# Editing a minibinder against a bacterial SnoaL-like domain-containing protein

Target sequence: MYTPDEVRSLVTRYIDMMCNNDIDGIMELYAEGAVSEDPVGGPAHEGKDAIRAFYAAVTPALHVELKGPVCVAANSCAFLLLARHNFEDHSSYLDATDVFTFNDEGKITHMQAFWNMADVREQP

Starting minibinder: GFYVEITREEGEALLARDDVEFLRDAEVDPTMRAYFYRRGDDRIVEVVSIDEDGNEEPVLFLVFPPAR

A model of the two together, with the target as the first chain:
């Protein structure tokens, strides 16, 4: 079980790894059998193979910035981020809140990202 | 929108269209590869698994439309 400060450090590393397309590093944070919902309400990705495929699809164009404190409670955390997808001729921006739930080993068992297509915009 | 996840059937039909352009591919690991396409302002990513015989099977399709 991680302390709150260890969870905050984990989130900082997660954001850095997403910005650097470090898919292997990201997947080390996840437990076997973890479930990811990005966004909540869309198709769930169950297990590390499905989650890896998702990150492989999104990280090449993705830049992420933490926008406030990482809030920690129980074996979970929530944090606000600004995501930017860069393509050759345009960029899209979105504020999202991610929630991680951890097991006793400190691995992510559930990831939920809260965002809606309606809130995607052309400016930060 | 960041993206919309579509079904394998929808993705395969999309990639068969004449107005879809292949951009590049990248190895994720020896068992997984990503393919990147565009259709007008949309970007499309297909991720495939690769079996021990080298056969590819689609496992994920994402469409990234432009912001609205």
């Amino acid at each position: 079980m991680y302390t709150p400060d260890e969870v905050r450090s984990l989130v900082t590393r997660y954001i850095d790894m997403m910005c650097n397309n470090d898919i292997d590093g990201i997947m080390e944070l996840y437990a076997e059998g973890a479930v990811s919902e990005d966004p909540v309400g869309g198709p769930a990705h169950e297990g590390k193979d499905a989650i890896r495929a998702f990150y492989a699809a999104v990280t090449p164009a993705l830049h992420v910035e933490l926008k406030g404190p990482v809030c920690v409670a129980a074996n979970s955390c929530a944090f606000l981020l600004l995501a930017r997808h860069n393509f050759e001729d345009h960029s899209s921006y979105l504020d999202a809140t991610d929630v991680f739930t951890f097991n006793d080993e400190g691995k992510i068992t559930h990831m939920q990202a809260f965002w809606n297509m309606a809130d995607v915009r052309e400016q930060p | 929108g960041f993206y919309v996840e579509i079904t394998r059937e929808e993705g395969e039909a999309l990639l068969a269209r004449d107005d879809v352009e292949f951009l590049r591919d990248a190895e994720v690991d020896p068992t997984m590869r990503a393919y990147f396409y565009r259709r007008g302002d949309d970007r499309i990513v297909e991720v495939v698994s690769i079996d021990e015989d080298g056969n590819e099977e689609p496992v994920l399709f994402l469409v990234f439309p432009p912001a609205r």

All structures and binding changes described here were predicted by computation, not observed in experiments.

## Design 1: Glu5→Ala and Asp29→Leu

In the starting binder, the first template, Glu5 touched target Pro43 and hydrogen-bonded to His45, while Asp29 formed a salt bridge with target Arg52. With alanine and leucine in their places, predicted binding was much weaker. No reliable complex emerged, possibly because both polar anchors were gone.

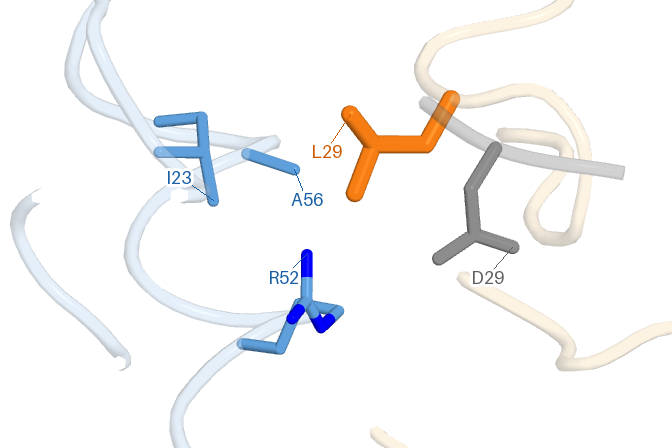
Asp29→Leu near target Ile23, Arg52 and Ala56, with the old side chain gray, the new one orange and target residues blue. Dashes in these pictures mark polar contacts in a single prediction; the discussion ignores those that don't recur across predictions.

## Design 2: Gly1→Trp and Tyr3→Arg

Gly1 grazed target Val120; Tyr3 hydrogen-bonded to target Asp38 and lay against Pro39, Phe54, Val58 and Trp115. Computed binding went down after these loop edits. Trp1 reached target Phe87 and His90, and Arg3 made a salt bridge with target Asp38 but left Pro39. A charge pair may have been poor compensation for a ring in such hydrophobic surroundings.

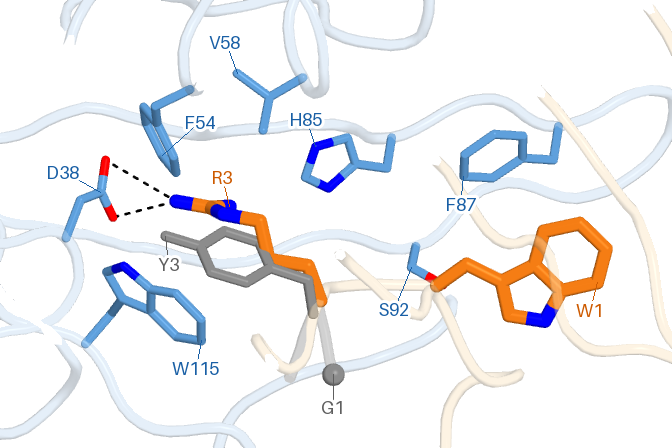
Tyr3→Arg and Gly1→Trp with target Asp38, Phe54, Phe87 and Trp115.

## Design 3: Arg24→Val and Leu60→Trp

Arg24, on the first strand, only brushed target Pro60, whereas Leu60, on the fourth, rested on the target helix at Ala53 and Phe54. The pair was predicted to be severely damaging. The binder could not be placed with confidence, so crowding by tryptophan remained a guess.

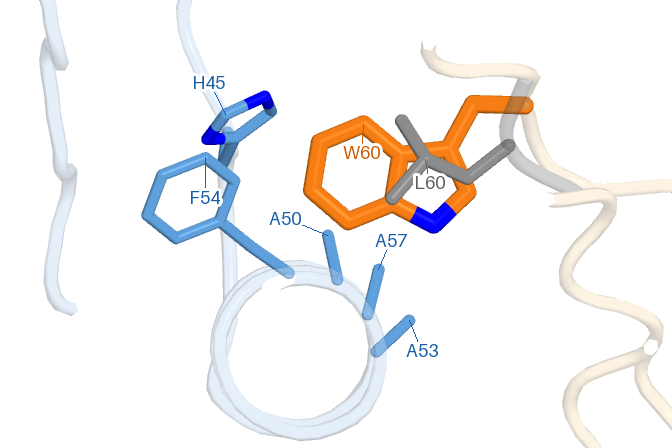
Leu60→Trp beside target His45, Ala53 and Phe54.

## Design 4: Val45→Met

Val45, on the third strand, sat against target Ala57. With methionine there, predicted affinity was lower. Met45 found no additional partner, and binder Phe64 lost target Val58, suggesting that the longer side chain disturbed nearby packing.

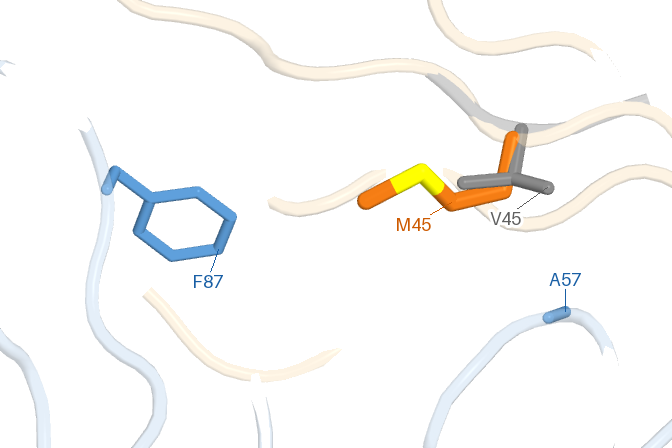
Val45→Met with target Ala57 and Phe87.

## Design 5: Asp29→Gln and Met32→Tyr

Asp29 paired with the charge of target Arg52, and second-strand Met32 covered target Arg52 and Ala53. The modelled interaction got much weaker. Tyr32 kept the same partners, while Gln29 hydrogen-bonded to target Asp24 and Arg52. Either the lost salt bridge or the bulkier ring could have been responsible.

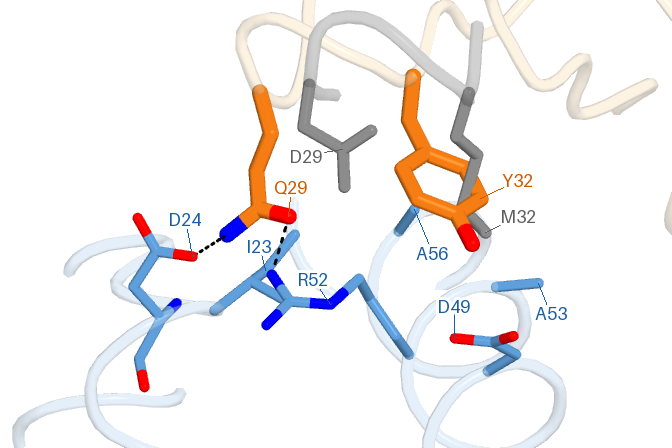
Met32→Tyr and Asp29→Gln near target Asp24, Arg52 and Ala53.

## Design 6: Leu62→Phe and Phe64→His

On the binder's fourth strand, Leu62 contacted target Phe54 and Ala57, and Phe64 met target Val58, His85 and Phe87. Computed binding went down sharply, leaving no trustworthy arrangement to inspect. Extra bulk at 62 or polarity at 64 may have spoiled a largely hydrophobic fit.

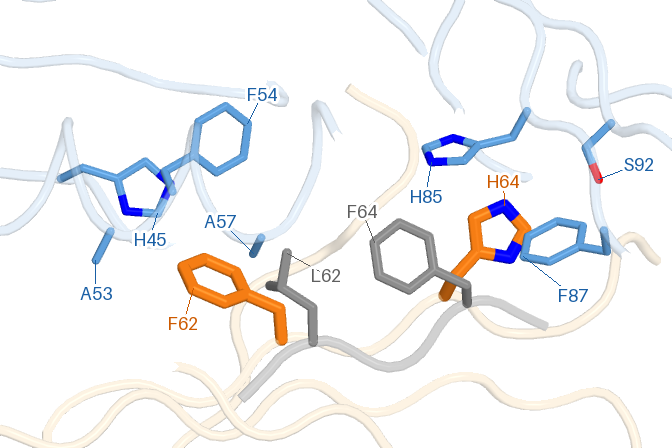
Leu62→Phe and Phe64→His with target Phe54, Ala57, His85 and Phe87.

## Design 7: Ile6→Leu

Loop residue Ile6 had no lasting contact with the target. The edit was predicted to be tolerated, without gain, and was not kept. Leu6 also stayed out of the interface, which probably explained the indifference.

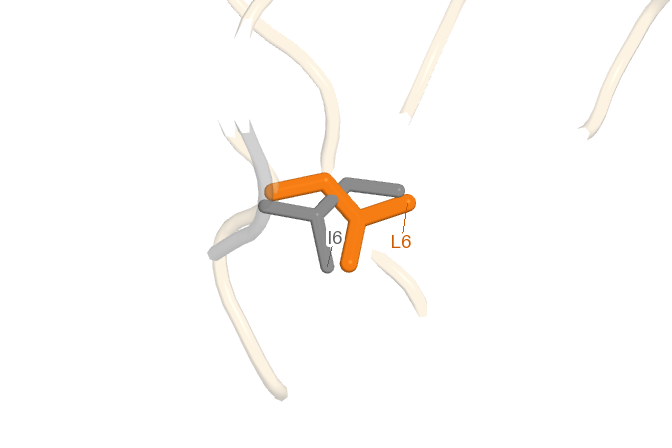
Ile6→Leu, with no target residue near enough to draw.

## Design 8: Phe2→Met and Tyr3→Phe

Phe2 lay among target residues including Ala83, His85, Leu94, Trp115 and Val120, and Tyr3 hydrogen-bonded to target Asp38. Predicted binding was stronger, and this design became the template.

Met2 covered a smaller patch, retaining target His85, Leu94, Trp115 and Val120. Phe3 gave up the hydrogen bonds but preserved the ring's packing. The ring therefore seemed to matter more than the hydroxyl, which is costly to remove from water, although neither edit was tested alone.

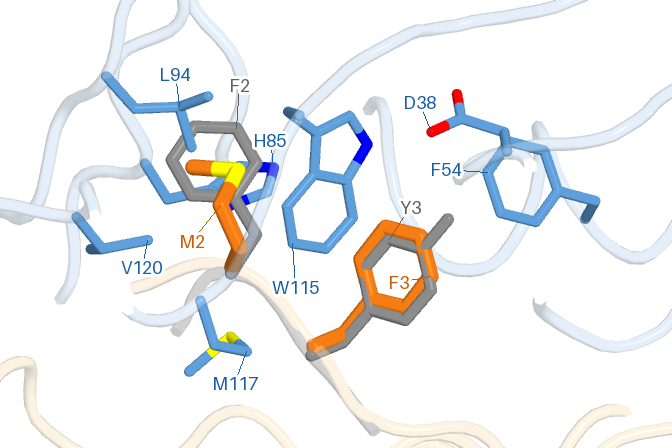
Phe2→Met and Tyr3→Phe among target Asp38, Phe54, His85, Leu94 and Trp115.

## Design 9: Pro66→Ile

Pro66, in the binder's tail, skimmed target Glu122. Predicted affinity was essentially unchanged, and the template stayed. Ile66 reached target His90 while binder Ala67 lost target Arg121, so gains and losses may have cancelled.

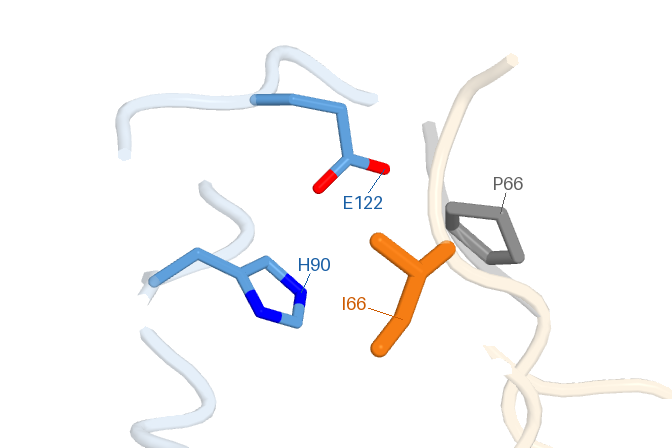
Pro66→Ile with target His90 and Glu122.

## Design 10: Ala26→Glu and Pro66→Ile

The same tail edit, near target Glu122, was joined by one at first-strand Ala26, which had no regular target partner. Computed binding held about level, and neither was retained. Ile66 again met target His90, and Glu26 apparently lay too far from the interface to matter.

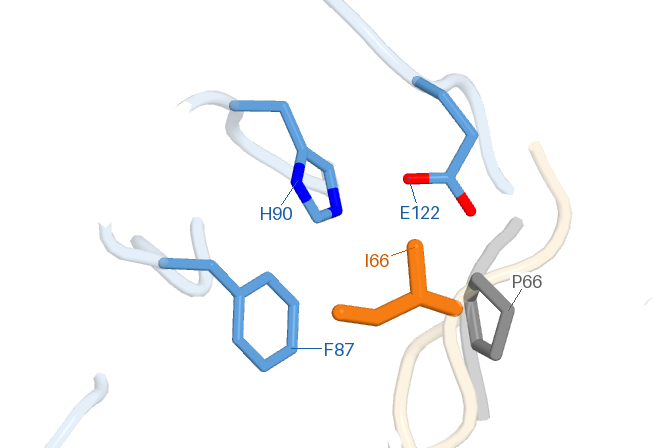
Pro66→Ile near target Phe87, His90 and Glu122.

## Design 11: Met2→Lys and Phe3→Asp

Met2 and Phe3 occupied a surface that included target Phe54, Val58, Leu94 and Trp115. With both positions charged, the modelled interaction got far weaker. Lys2 kept methionine's partners and added target Met117, but Asp3 made only glancing contact. Likely causes were the missing ring and an acid placed near target Asp38.

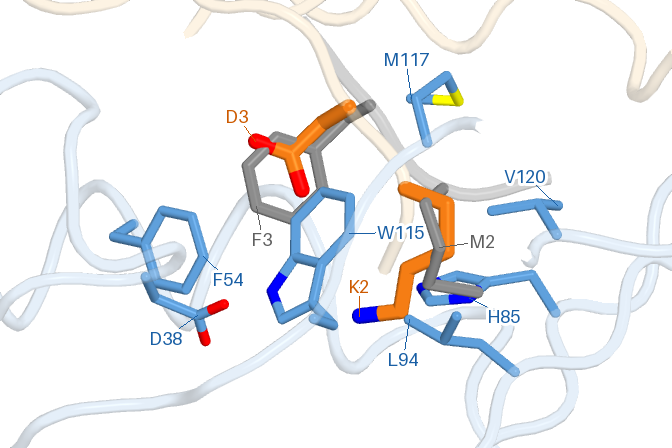
Met2→Lys and Phe3→Asp with target Asp38, Phe54, Leu94 and Trp115.

## Design 12: Glu5→His and Val45→Tyr

Glu5 engaged target Pro43 and His45, and Val45 faced target Ala57. The combination was predicted to be damaging. His5 preserved glutamate's contacts, whereas Tyr45 left target Ala57 to hydrogen-bond with His85. Like the methionine result, this suggested that position 45 suited a compact residue.

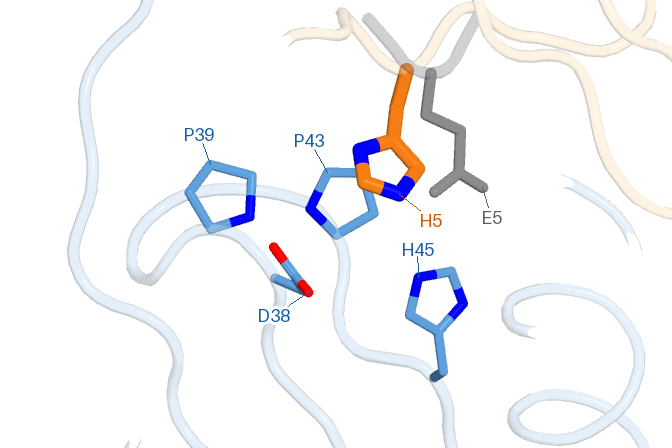
Glu5→His beside target Pro43 and His45.

## Design 13: Arg43→Tyr

Arg43, on the third strand, leaned on target Phe87 and formed salt bridges with Glu88 and Asp89. Predicted affinity was higher with tyrosine, which entered the template. Tyr43 settled against target Ala61 and His85. Ring packing plausibly outweighed the charge pairs, since salt bridges to a loop often compete with water.

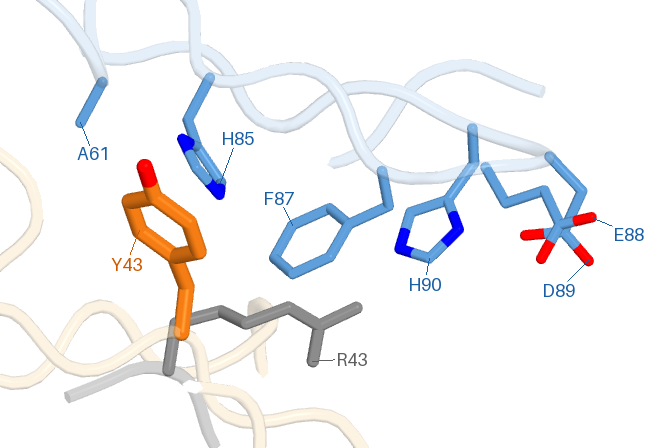
Arg43→Tyr among target Ala61, His85, Phe87, Glu88 and Asp89.

## Design 14: Phe3→Val and Phe36→Tyr

Phe3 touched target Asp38, Phe54, Val58 and Trp115, while second-strand Phe36 rested on target Pro60. Computed binding went down steeply. Val3 reached only target Phe54 and Trp115, and Tyr36 scarcely met target Ala56 and Pro60. Thinner packing at either site could have caused the drop.

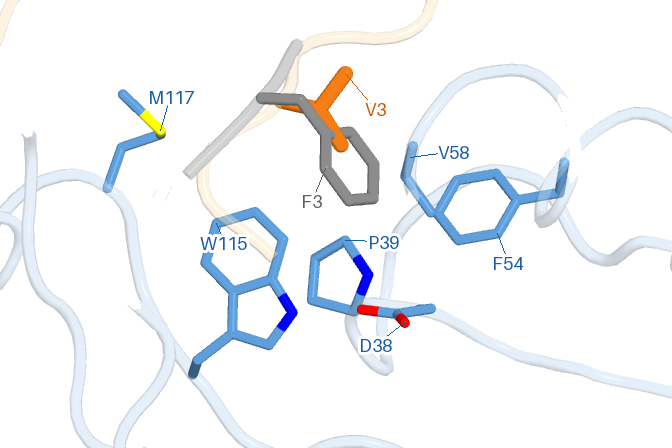
Phe3→Val with target Asp38, Phe54, Val58 and Trp115.

## Design 15: Glu5→Gln and Val47→Asp

Glu5 hydrogen-bonded to target His45, and third-strand Val47 covered target Ala53 and Ala57. Predicted binding was far weaker. Gln5 maintained its contacts, but Asp47 lost target Ala57. Suspicion fell mainly on aspartate, because alanine methyl groups offer a charge nothing to pair with.

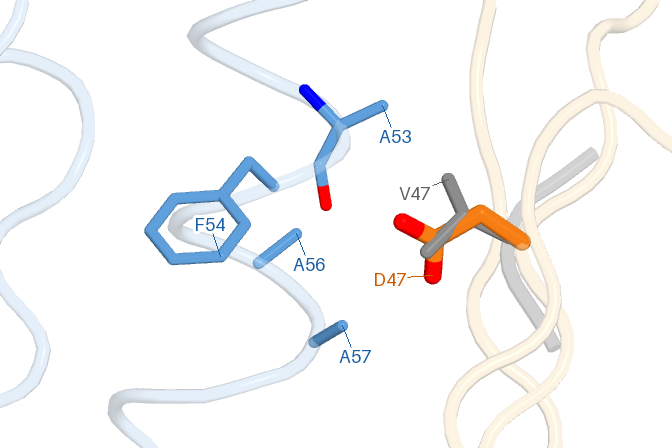
Val47→Asp facing target Ala53 and Ala57.

## Design 16: Arg24→Val and Val28→Phe

On the first strand, Arg24 lay at the edge of target Pro60, and Val28 fitted against target Arg52 and Ala56. These edits were predicted to be highly damaging. No dependable complex was available to show why, though phenylalanine may have been too large to sit against the helix.

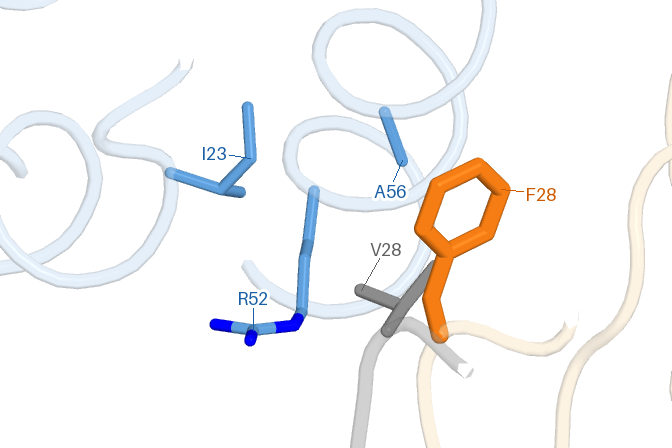
Val28→Phe near target Ile23, Arg52 and Ala56.

## Design 17: Leu60→Met

Leu60 bore on target Ala53 and Phe54. The modelled interaction got weaker with methionine. Met60 kept both partners and added target His45, so the contacts did not explain the loss.

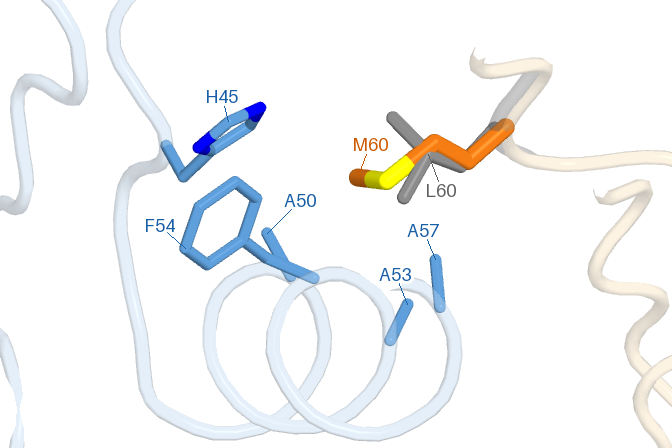
Leu60→Met with target His45, Ala53 and Phe54.

## Design 18: Gly1→Phe and Val45→Pro

Gly1 hovered near target Asp38, Leu62, Leu94 and Trp115, and Val45 contacted target Ala57. Computed binding went up, and both edits passed into the template.

Phe1 pressed against glycine's neighbours and extended to target Val64, Leu81, Ala83, Ala96 and Asp98. Compact Pro45 stayed on target Ala57, while binder Leu23 and Arg38 gained target Phe87. Filling a mostly hydrophobic pocket was the likeliest benefit, but proline's share could not be separated.

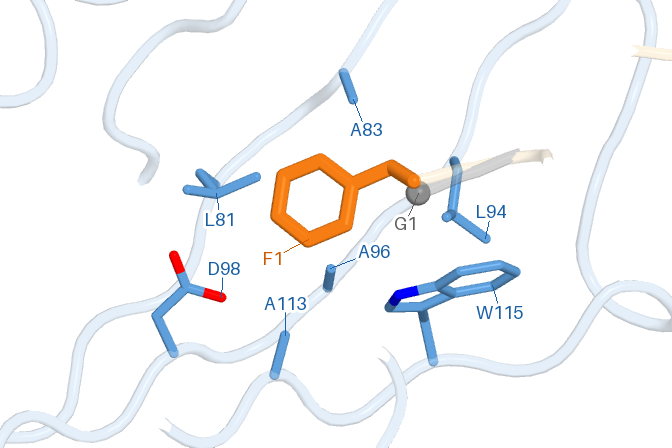
Gly1→Phe among target Leu81, Ala83, Leu94, Ala96 and Trp115.

## Design 19: Phe3→Val and Leu60→Ile

Phe3 spanned target Asp38, Pro39, Phe54, Val58 and Trp115, and Leu60 lay on target Ala53 and Phe54. Predicted affinity was much lower. Ile60 kept leucine's partners and added target His45, but Val3 retained only target Trp115. Binder Phe1 also lost target Val64, Leu81 and Ala83, hinting that the ring at position 3 helped seat it.

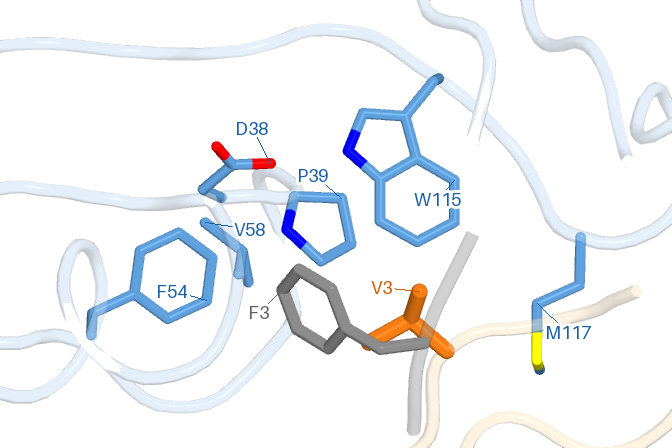
Phe3→Val near target Pro39, Phe54, Val58 and Trp115.

## The best design

Design 18 was best overall, with far stronger predicted binding than the start and a confidently modelled interface. It carried Gly1→Phe, Phe2→Met, Tyr3→Phe, Arg43→Tyr and Val45→Pro.

Final sequence: FMFVEITREEGEALLARDDVEFLRDAEVDPTMRAYFYRRGDDYIPEVVSIDEDGNEEPVLFLVFPPAR

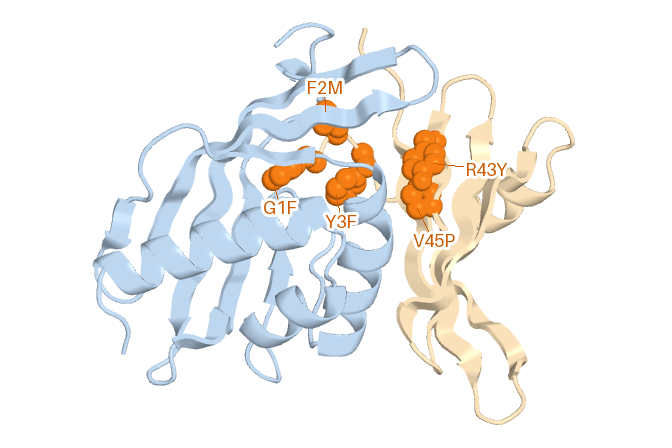
The final complex, with the target pale blue, the binder pale orange and side chains that differ from the start as orange spheres.

## What this target wants from a binder

The predictions favored a hydrophobic N-terminal loop on the binder: phenylalanine at 1 in the pocket around target Leu81 and Leu94, methionine at 2, and an aromatic ring at 3 against target Phe54, Val58 and Trp115. On the strands, they favored tyrosine at 43, compact nonpolar residues at 28, 45 and 47 facing the target's helical alanines, leucine at 60 and 62, and phenylalanine at 36 and 64. They also supported keeping Asp29 opposite target Arg52.

Much of this evidence came from paired edits, so most single-position preferences remained inferences. The predictions argued against small or charged residues at 3, an acid at 47, added bulk against the target helix, and even conservative replacements of binder Leu60.